The starting design is an 84-residue minibinder that lays its first helix across a largely helical surface of 6-pyruvoyltetrahydropterin synthase from Rhodotorula, with its second helix touching one edge of the site.

Target sequence: MQVDTDTQNPSFSVPPTAQNGSSTPAPPPAPSASTAVEDQAPLVTLTHKASVQAVHRLYSKALTEQQNAGRYGALAMGVHGHTYEFEVKFRGPLCKATGQVYGNGLLEDIMHMAIHEVLSSKHLDNDLSFFLSRPSTLENVCLFVWRNINVIMAPHPYDVCEVSVESEPCPKVGGRGMSRTRVTFSGEMIGVPSLPA

Starting design: MSDDDDNIMSEEEAFKMLLHGFKLKVKLLKKRGKKITPEVIKETKEAVKEKAKEYLPPESVNNPEYRKKFESAQNSYLKKEGLI

In silico complex, binder last:
């Protein structure tokens, strides 16, 4: 029985279900609907990193040319490059039999496919359809990668808990600063007022 | 209608993102040496359909025109890859 590989845990049999550690309340319904201690696993977070270089410009089709220049600055509206440093956190139960959360090499393959192959040496605004309808801001790059990996990992929604991307600022008058911006997205959404028609 | 509609992906954006994710998922399975059987294809399509519920309301996800168009795009990709 696969659950037997967890016999190193403090043991429960899985009889018709009862709450562990509670008291003596009436047992709950059928055992397959409940988890006993022997059906538990450590929940582990793995962080994988990737670095890619791509080119883009900042431009919003929802804004006029003058509004774009005021918001992003004329230099950022020209094509320029960034090094994007990604960190992706994957979270899942540890398999006692293999000692791993995921199949060997799986997360490396996901990182390569979803980040390196998709973004490396690309022009984000021309080569990726997501950026036809959205400016290629660092925030939207983060969102794009999170959404792609989230689909790849389905149906395991608890498996991708965070994407972070860090990069230098877009060019502006006076040169790029020394600071770096880090954007992090974990899937949370908030309601905001809609724009008038 | 709702405030969330202005700040979430449009149906067209969701279509493109989900289709791109589907293609990546198939590519990953092939790279990992997974035999792409009709059952694996069915499971992969269902996983993406379930994920779509996180981005689109149920009436959009279950809209027959949307589903026909999306599955046609999936099948076109699979045929191009020699998997169907």
């Amino acid at each position: 029985m696969q659950v037997d590989t967890d016999t190193q845990n403090p043991s429960f049999s899985v009889p018709p279900t009862a709450q562990n550690g509670s008291s003596t309340p009436a047992p709950p319904p059928a055992p397959s609907a409940s988890t006993a201690v022997e059906d538990q696993a450590p929940l582990v977070t793995l962080t994988h990193k990737a670095s890619v270089q791509a080119v883009h410009r900042l431009y919003s089709k929802a804004l006029t040319e003058q509004q774009n220049a005021g918001r992003y600055g004329a230099l950022a509206m020209g094509v320029h490059g960034h090094t994007y440093e990604f960190e992706v956190k994957f979270r899942g139960p540890l398999c006692k039999a293999t000692g791993q959360v995921y199949g060997n090499g799986l997360l490396e393959d996901i990182m390569h496919m979803a980040i390196h192959e998709v973004l490396s040496s690309k022009h984000l605004d021309n080569d990726l359809s997501f950026f036809l309808s959205r400016p290629s801001t660092l925030e939207n790059v983060c969102l794009f990668v999170w959404r792609n990996i989230n689909v790849i990992m389905a149906p395991h929604p608890y498996d991708v808990c965070e994407v972070s991307v860090e990069s230098e600022p877009c060019p502006k008058v006076g040169g790029r600063g020394m600071s770096r911006t880090r954007v992090t997205f974990s899937g949370e959404m908030i309601g905001v007022p809609s724009l008038p028609a | 209608m709702s405030d969330d509609d202005d700040n979430i992906m449009s149906e067209e954006e969701a279509f493109k993102m989900l289709l791109h994710g589907f293609k990546l998922k198939v590519k990953l399975l092939k790279k990992r040496g997974k035999k792409i059987t009709p059952e694996v294809i069915k499971e992969t399509k269902e996983a993406v359909k379930e994920k779509a519920k996180e981005y689109l309301p149920p009436e959009s996800v279950n809209n027959p025109e949307y589903r026909k168009k999306f599955e046609s795009a999936q099948n076109s990709y699979l045929k191009k890859e020699g998997l169907i």

All structures and binding changes described here come from computation rather than laboratory measurement. Each mutant is made from the best design so far, the parent sequence, and its mutations are carried forward only if predicted binding improves.

The first mutant combines D3I and M17E. Binder D3, in a loop, grazes target S194, while M17, on helix 1, rests against target R147. Versus the parent sequence, the mutant is predicted to bind about equally well. I3 finds no lasting partner, and in a shifted pose E17 meets target F130 and forms a salt bridge with R147. Charge pairing may roughly replace the methionine's packing.

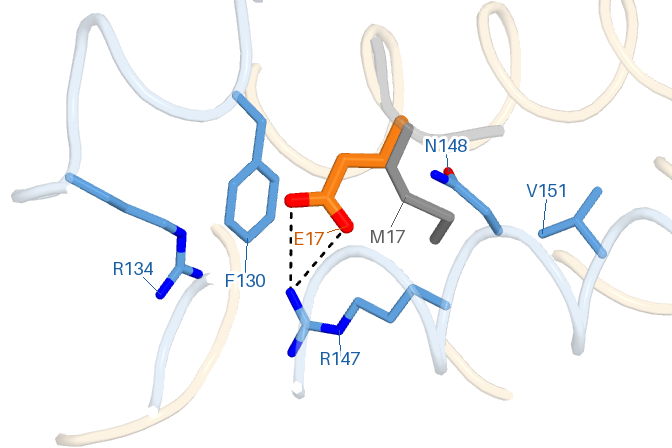
M17E, with the old side chain gray, the new one orange, and target residues including F130 and R147 blue. These views use one predicted model apiece and draw its polar contacts as dashes; the text counts only contacts that most of the models share.

R32F replaces a helix 1 arginine that hydrogen-bonds to the target backbone at N104 and G105, lies against L106 and forms a salt bridge with D109. After this mutation, the binder shows a large loss in predicted affinity. No reliable pose emerges, plausibly because phenylalanine supplies neither charge nor side-chain hydrogen bonds.

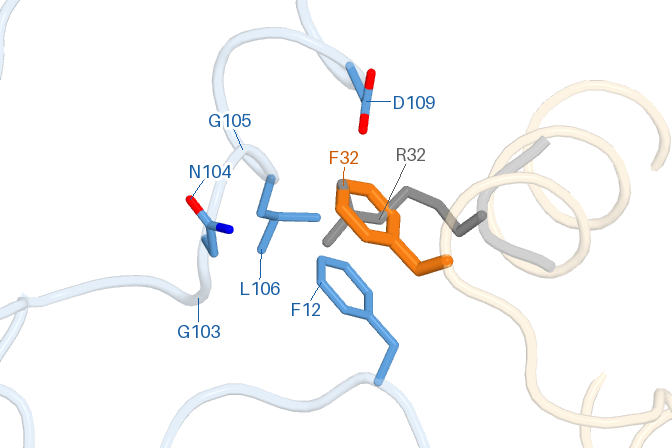
R32F beside target N104, G105, L106 and D109.

H20F and R32K together alter that arginine and a helix 1 histidine that touches target V118 and hydrogen-bonds to N148. Computed binding is on par with that of the parent sequence. The binder sits differently, with F20 against target D109, I110, M113 and I152, and K32 disengaged. The new aromatic packing may offset the missing arginine.

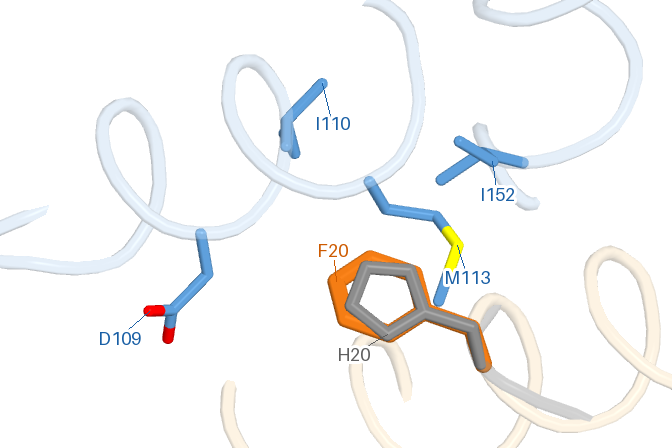
H20F among target D109, I110, M113 and I152, with the old binder overlaid on the new pose.

K25D reverses the charge of a helix 1 lysine that contacts target I152 and hydrogen-bonds to the backbone of I152 and A154. The prediction is that this mutant binds worse. The pose changes, and D25 has no stable partner. A likely reason is that aspartate cannot donate hydrogen bonds to backbone carbonyls.

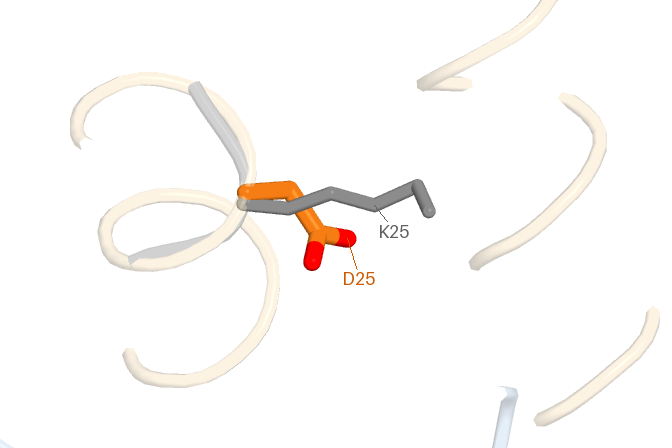
K25D, with the old binder overlaid on the new pose and no target residue within drawing range.

M17F and K31R change the methionine beside target R147 and a helix 1 lysine that touches target M113 and pairs with D109. With these mutations, predicted binding goes up, and the mutant becomes the parent sequence. F17 contacts target R147 and V151, while R31 keeps the D109 salt bridge and hydrogen-bonds to target H112. As the pose shifts, binder K27 pairs with target E117, although binder H20 and L24 release target N148. Broader packing and the new polar bonds could both contribute.

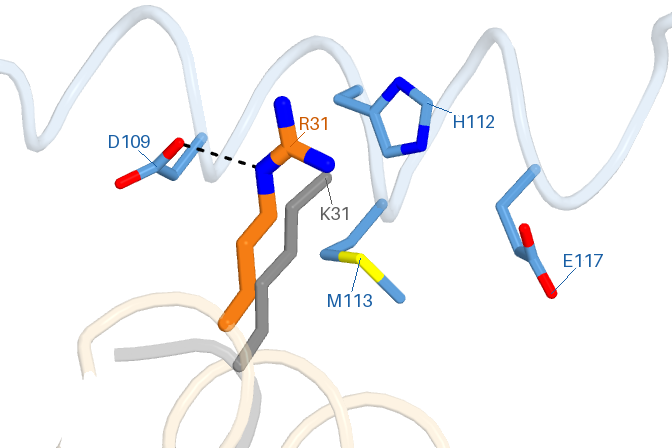
K31R beside target D109, H112, M113 and E117.

R32L puts leucine in place of the arginine that holds target D109 and the N104–G105 backbone. Versus the parent sequence, the mutant is expected to bind far worse. In a different pose, L32 only brushes target T98, suggesting that hydrophobic bulk cannot replace those polar bonds.

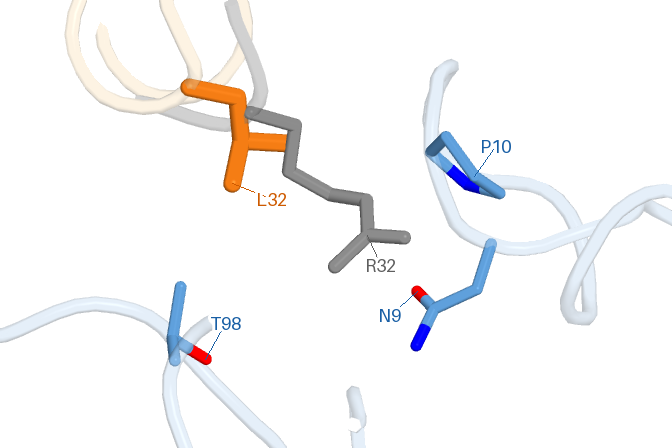
R32L near target N9, P10 and T98, with the old binder overlaid on the new pose.

Y55E changes a helix 2 tyrosine that leans on target R147 and hydrogen-bonds to N150. After this mutation, modelled affinity is about level with that of the parent sequence, so Y55 stays. E55 forms a salt bridge with target R147, and a shift returns binder H20 and L24 to target N148. The gains and losses appear to cancel.

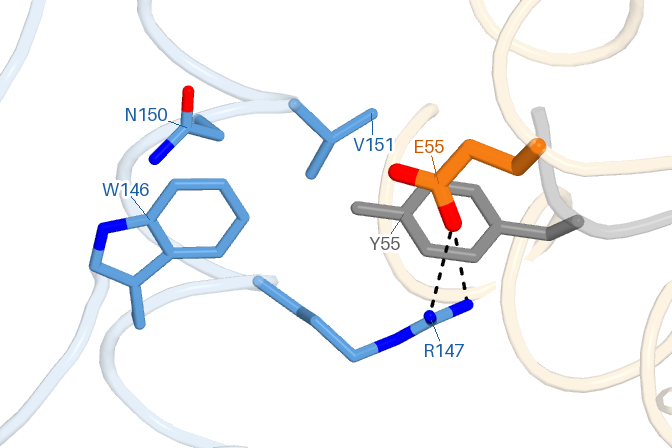
Y55E beside target W146, R147, N150 and V151.

K25W replaces the lysine bonded to the target backbone at I152 and A154. This mutant's predicted binding is weaker than that of the parent sequence. W25 settles against target P155, and contacts elsewhere are both gained and lost. As with aspartate, losing the backbone hydrogen bonds is the probable cost.

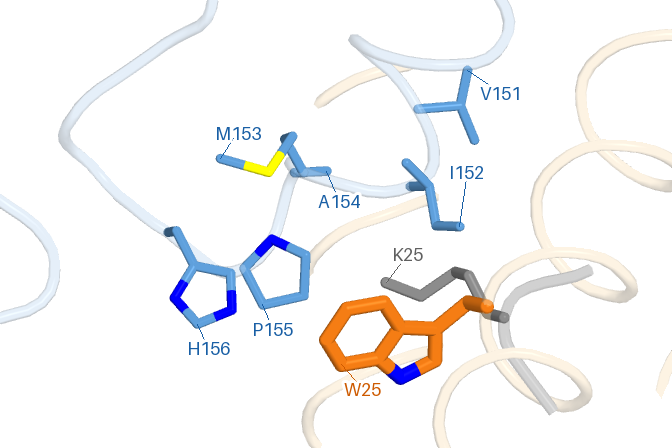
K25W near target I152, A154 and P155.

H20I and R32I replace the histidine against target V118 and the arginine spanning target N104, G105, L106 and D109. Here the binder is predicted to bind far worse. Neither isoleucine holds a contact, and binder L24, K25 and K27 lose some packing as the pose shifts. The earlier mutants implicate the loss of R32, though H20I may contribute.

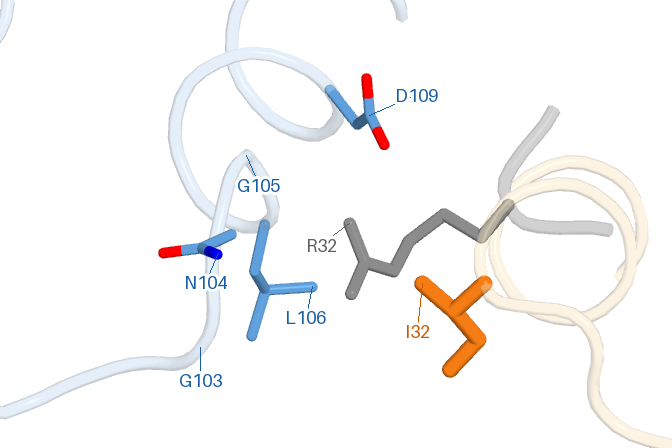
R32I with target N104, G105, L106 and D109.

R31H and R32K alter both arginines that pair with target D109, one also bonded to target H112 and the other to the target backbone. With these mutations, computed binding falls sharply. The pose shifts, neither new residue engages steadily, and binder K27 and K51 lose contacts too. Keeping a positive charge at position 32 seems insufficient here.

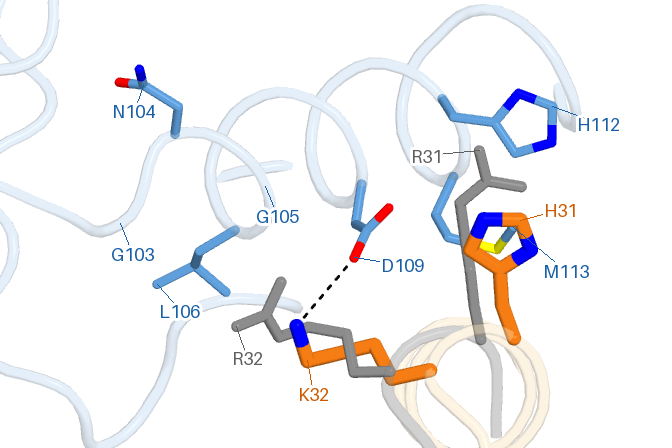
R31H and R32K with target N104, G105, D109 and H112.

R31K restores the original lysine in place of the arginine bonded to target D109 and H112. Versus the parent sequence, it is predicted to bind worse. K31 still touches target D109 but makes neither the salt bridge nor the H112 hydrogen bond, and binder K27 leaves target M113 and E117. Because F17 remains, this mutant isolates a benefit of R31, probably the reach of its guanidinium group.

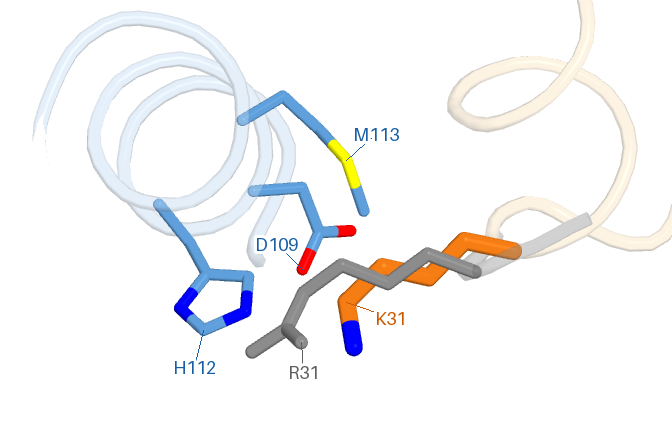
R31K beside target D109, H112 and M113.

L24I reshapes a helix 1 leucine nestled against target V118 and I152. After this mutation, the binder shows a large loss in expected affinity. I24 contacts target M113 and I152 in a shifted pose, and binder H20, K27 and R31 each lose an interaction. Isoleucine branches closer to the backbone, which may spoil the fit despite its similar hydrophobicity.

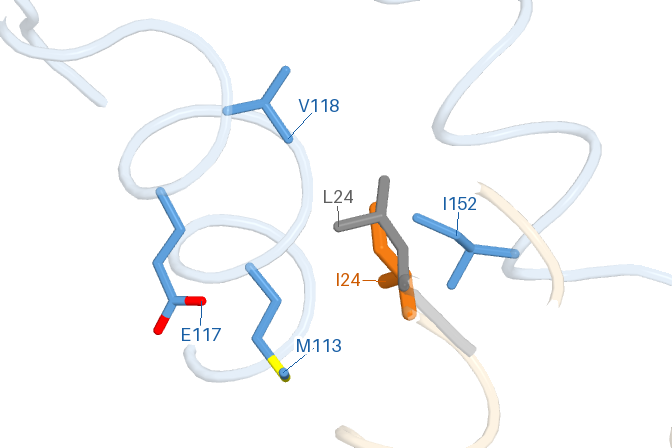
L24I among target M113, E117, V118 and I152.

K30V changes a helix 1 lysine that has no regular partner on the target. Its predicted binding is stronger than that of the parent sequence, which it replaces. V30 makes no lasting contact either, but binder H20 gains packing with target F144 and a hydrogen bond to N148, which binder L24 now also touches. The effect may be indirect, since contacts at position 30 do not explain it.

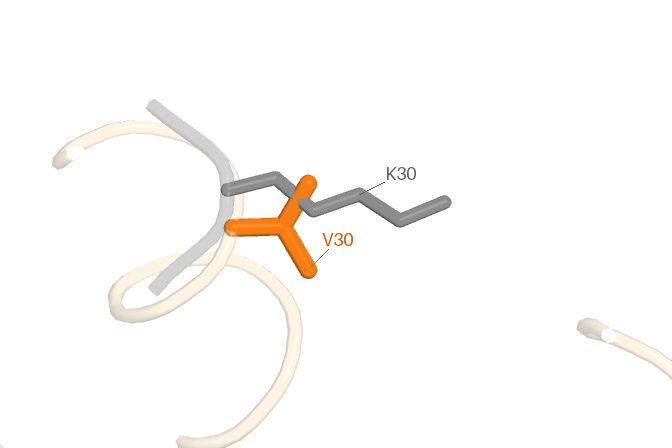
K30V, with no target residue within drawing range.

L24G removes the side chain now seated against target V118, N148 and I152. The prediction is that this mutant binds far worse. G24 only skims target M113 and I152, and binder H20 loses target F144 and N148 as the pose shifts. Glycine probably leaves the leucine's space unfilled and may loosen the helix.

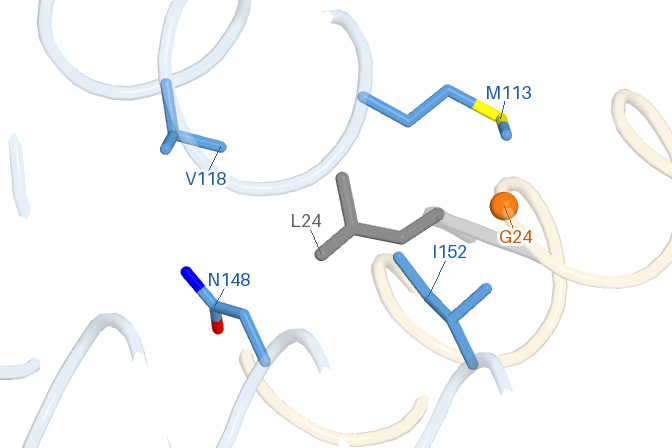
L24G with target M113, V118, N148 and I152.

F17Q and R32V replace the ring against target R147 and V151 and the arginine bonded to target N104, G105 and D109. With both mutations, modelled binding drops steeply. In a shifted pose, Q17 touches target F144 and R147 and hydrogen-bonds to N148, while V32 makes only glancing contacts. Losing arginine is the likelier cause, although the two effects are not separated.

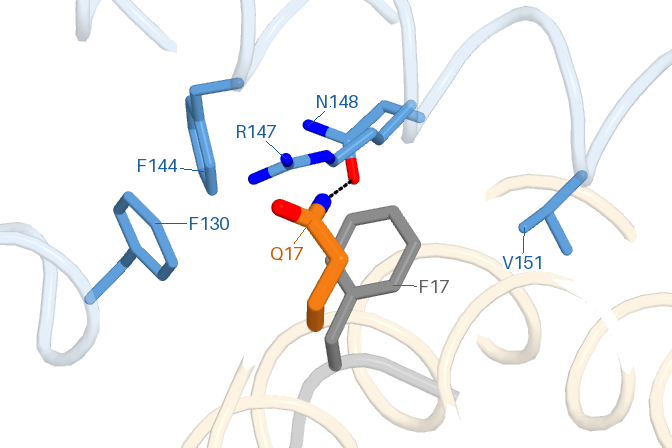
F17Q among target F144, R147, N148 and V151.

R31Y and K51A change the arginine at target D109, H112 and M113 and a helix 2 lysine that hydrogen-bonds to target N150 and touches V151 and A154. Versus the parent sequence, the mutant is computed to bind far worse. In a different pose, Y31 lies against target C95, V101 and Y102 and hydrogen-bonds to T98 and the Q100 backbone, while A51 keeps only target V151. The new contacts apparently cannot repay those lost.

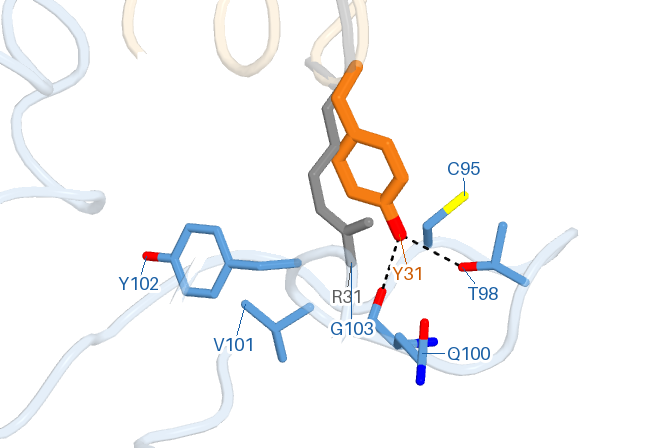
R31Y near target C95, T98, Q100, V101 and Y102, with the old binder overlaid on the new pose.

R32E reverses the charge of the arginine paired with target D109. After this mutation, predicted affinity is much lower. The binder sits differently, with E32 just grazing target Y158. Glutamate would be expected to repel target D109, and it cannot donate the hydrogen bonds to the target backbone.

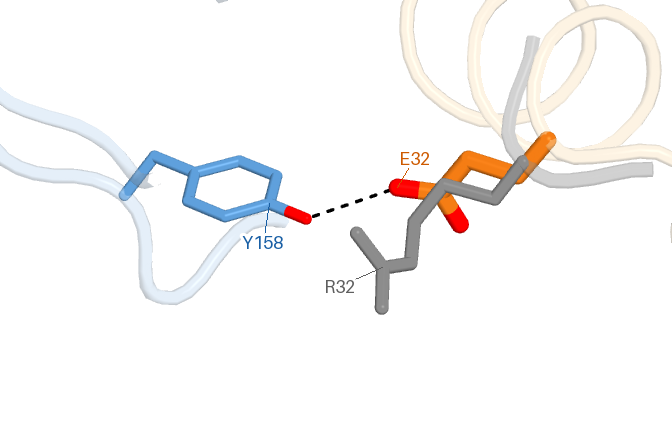
R32E near target Y158, with the old binder overlaid on the new pose.

R32K and K51Q alter the same arginine and the lysine contacting target N150, V151 and A154. Predicted binding is far weaker than that of the parent sequence. There is no dependable pose from which to read contacts. Lysine may fail to reproduce arginine's hydrogen bonds, with no F20 to compensate, but K51Q could share the cost.

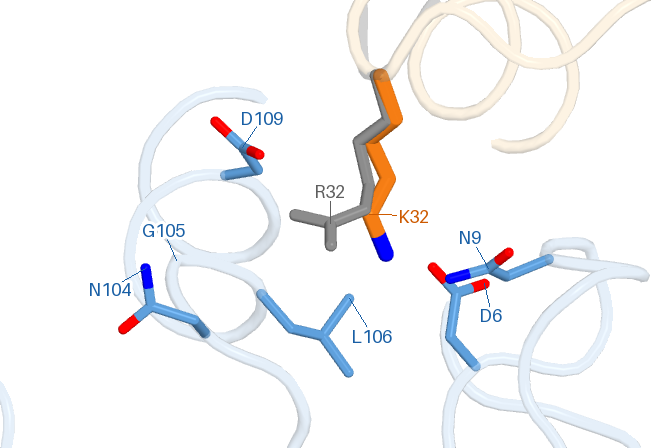
R32K with target N104, G105, L106 and D109, the mutant overlaid on the earlier design's pose.

The best design carries M17F, K30V and K31R. It has a confidently modelled interface and is predicted to bind far better than the starting design.

Final design: MSDDDDNIMSEEEAFKFLLHGFKLKVKLLVRRGKKITPEVIKETKEAVKEKAKEYLPPESVNNPEYRKKFESAQNSYLKKEGLI

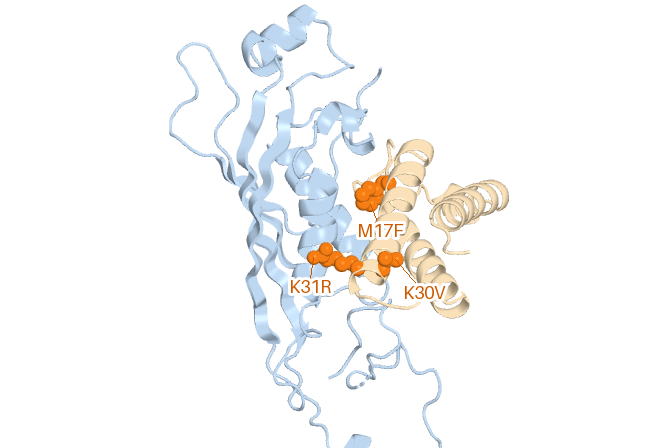
The final complex, with the target pale blue, the binder pale orange, and the side chains from M17F, K30V and K31R as orange spheres.

Against this target, the predictions favor arginines at binder positions 31 and 32, both paired with target D109, with R31 also reaching target H112 and R32 the target's N104–G105 backbone. Every mutant lacking R32 fares far worse, except the differently seated one carrying H20F. The predictions also favor leucine at 24, fitted against target V118 and I152, and lysine at 25, bonded to the target backbone at I152 and A154.

The binder positions facing target R147, 17 and 55, appear more tolerant, accepting aromatic or acidic side chains. Valine is preferred to lysine at 30 for unclear reasons, and K51 is prudent to keep, though it is never changed alone. The changes to avoid are aspartate or tryptophan at 25, isoleucine or glycine at 24, and replacement of either arginine, even by lysine.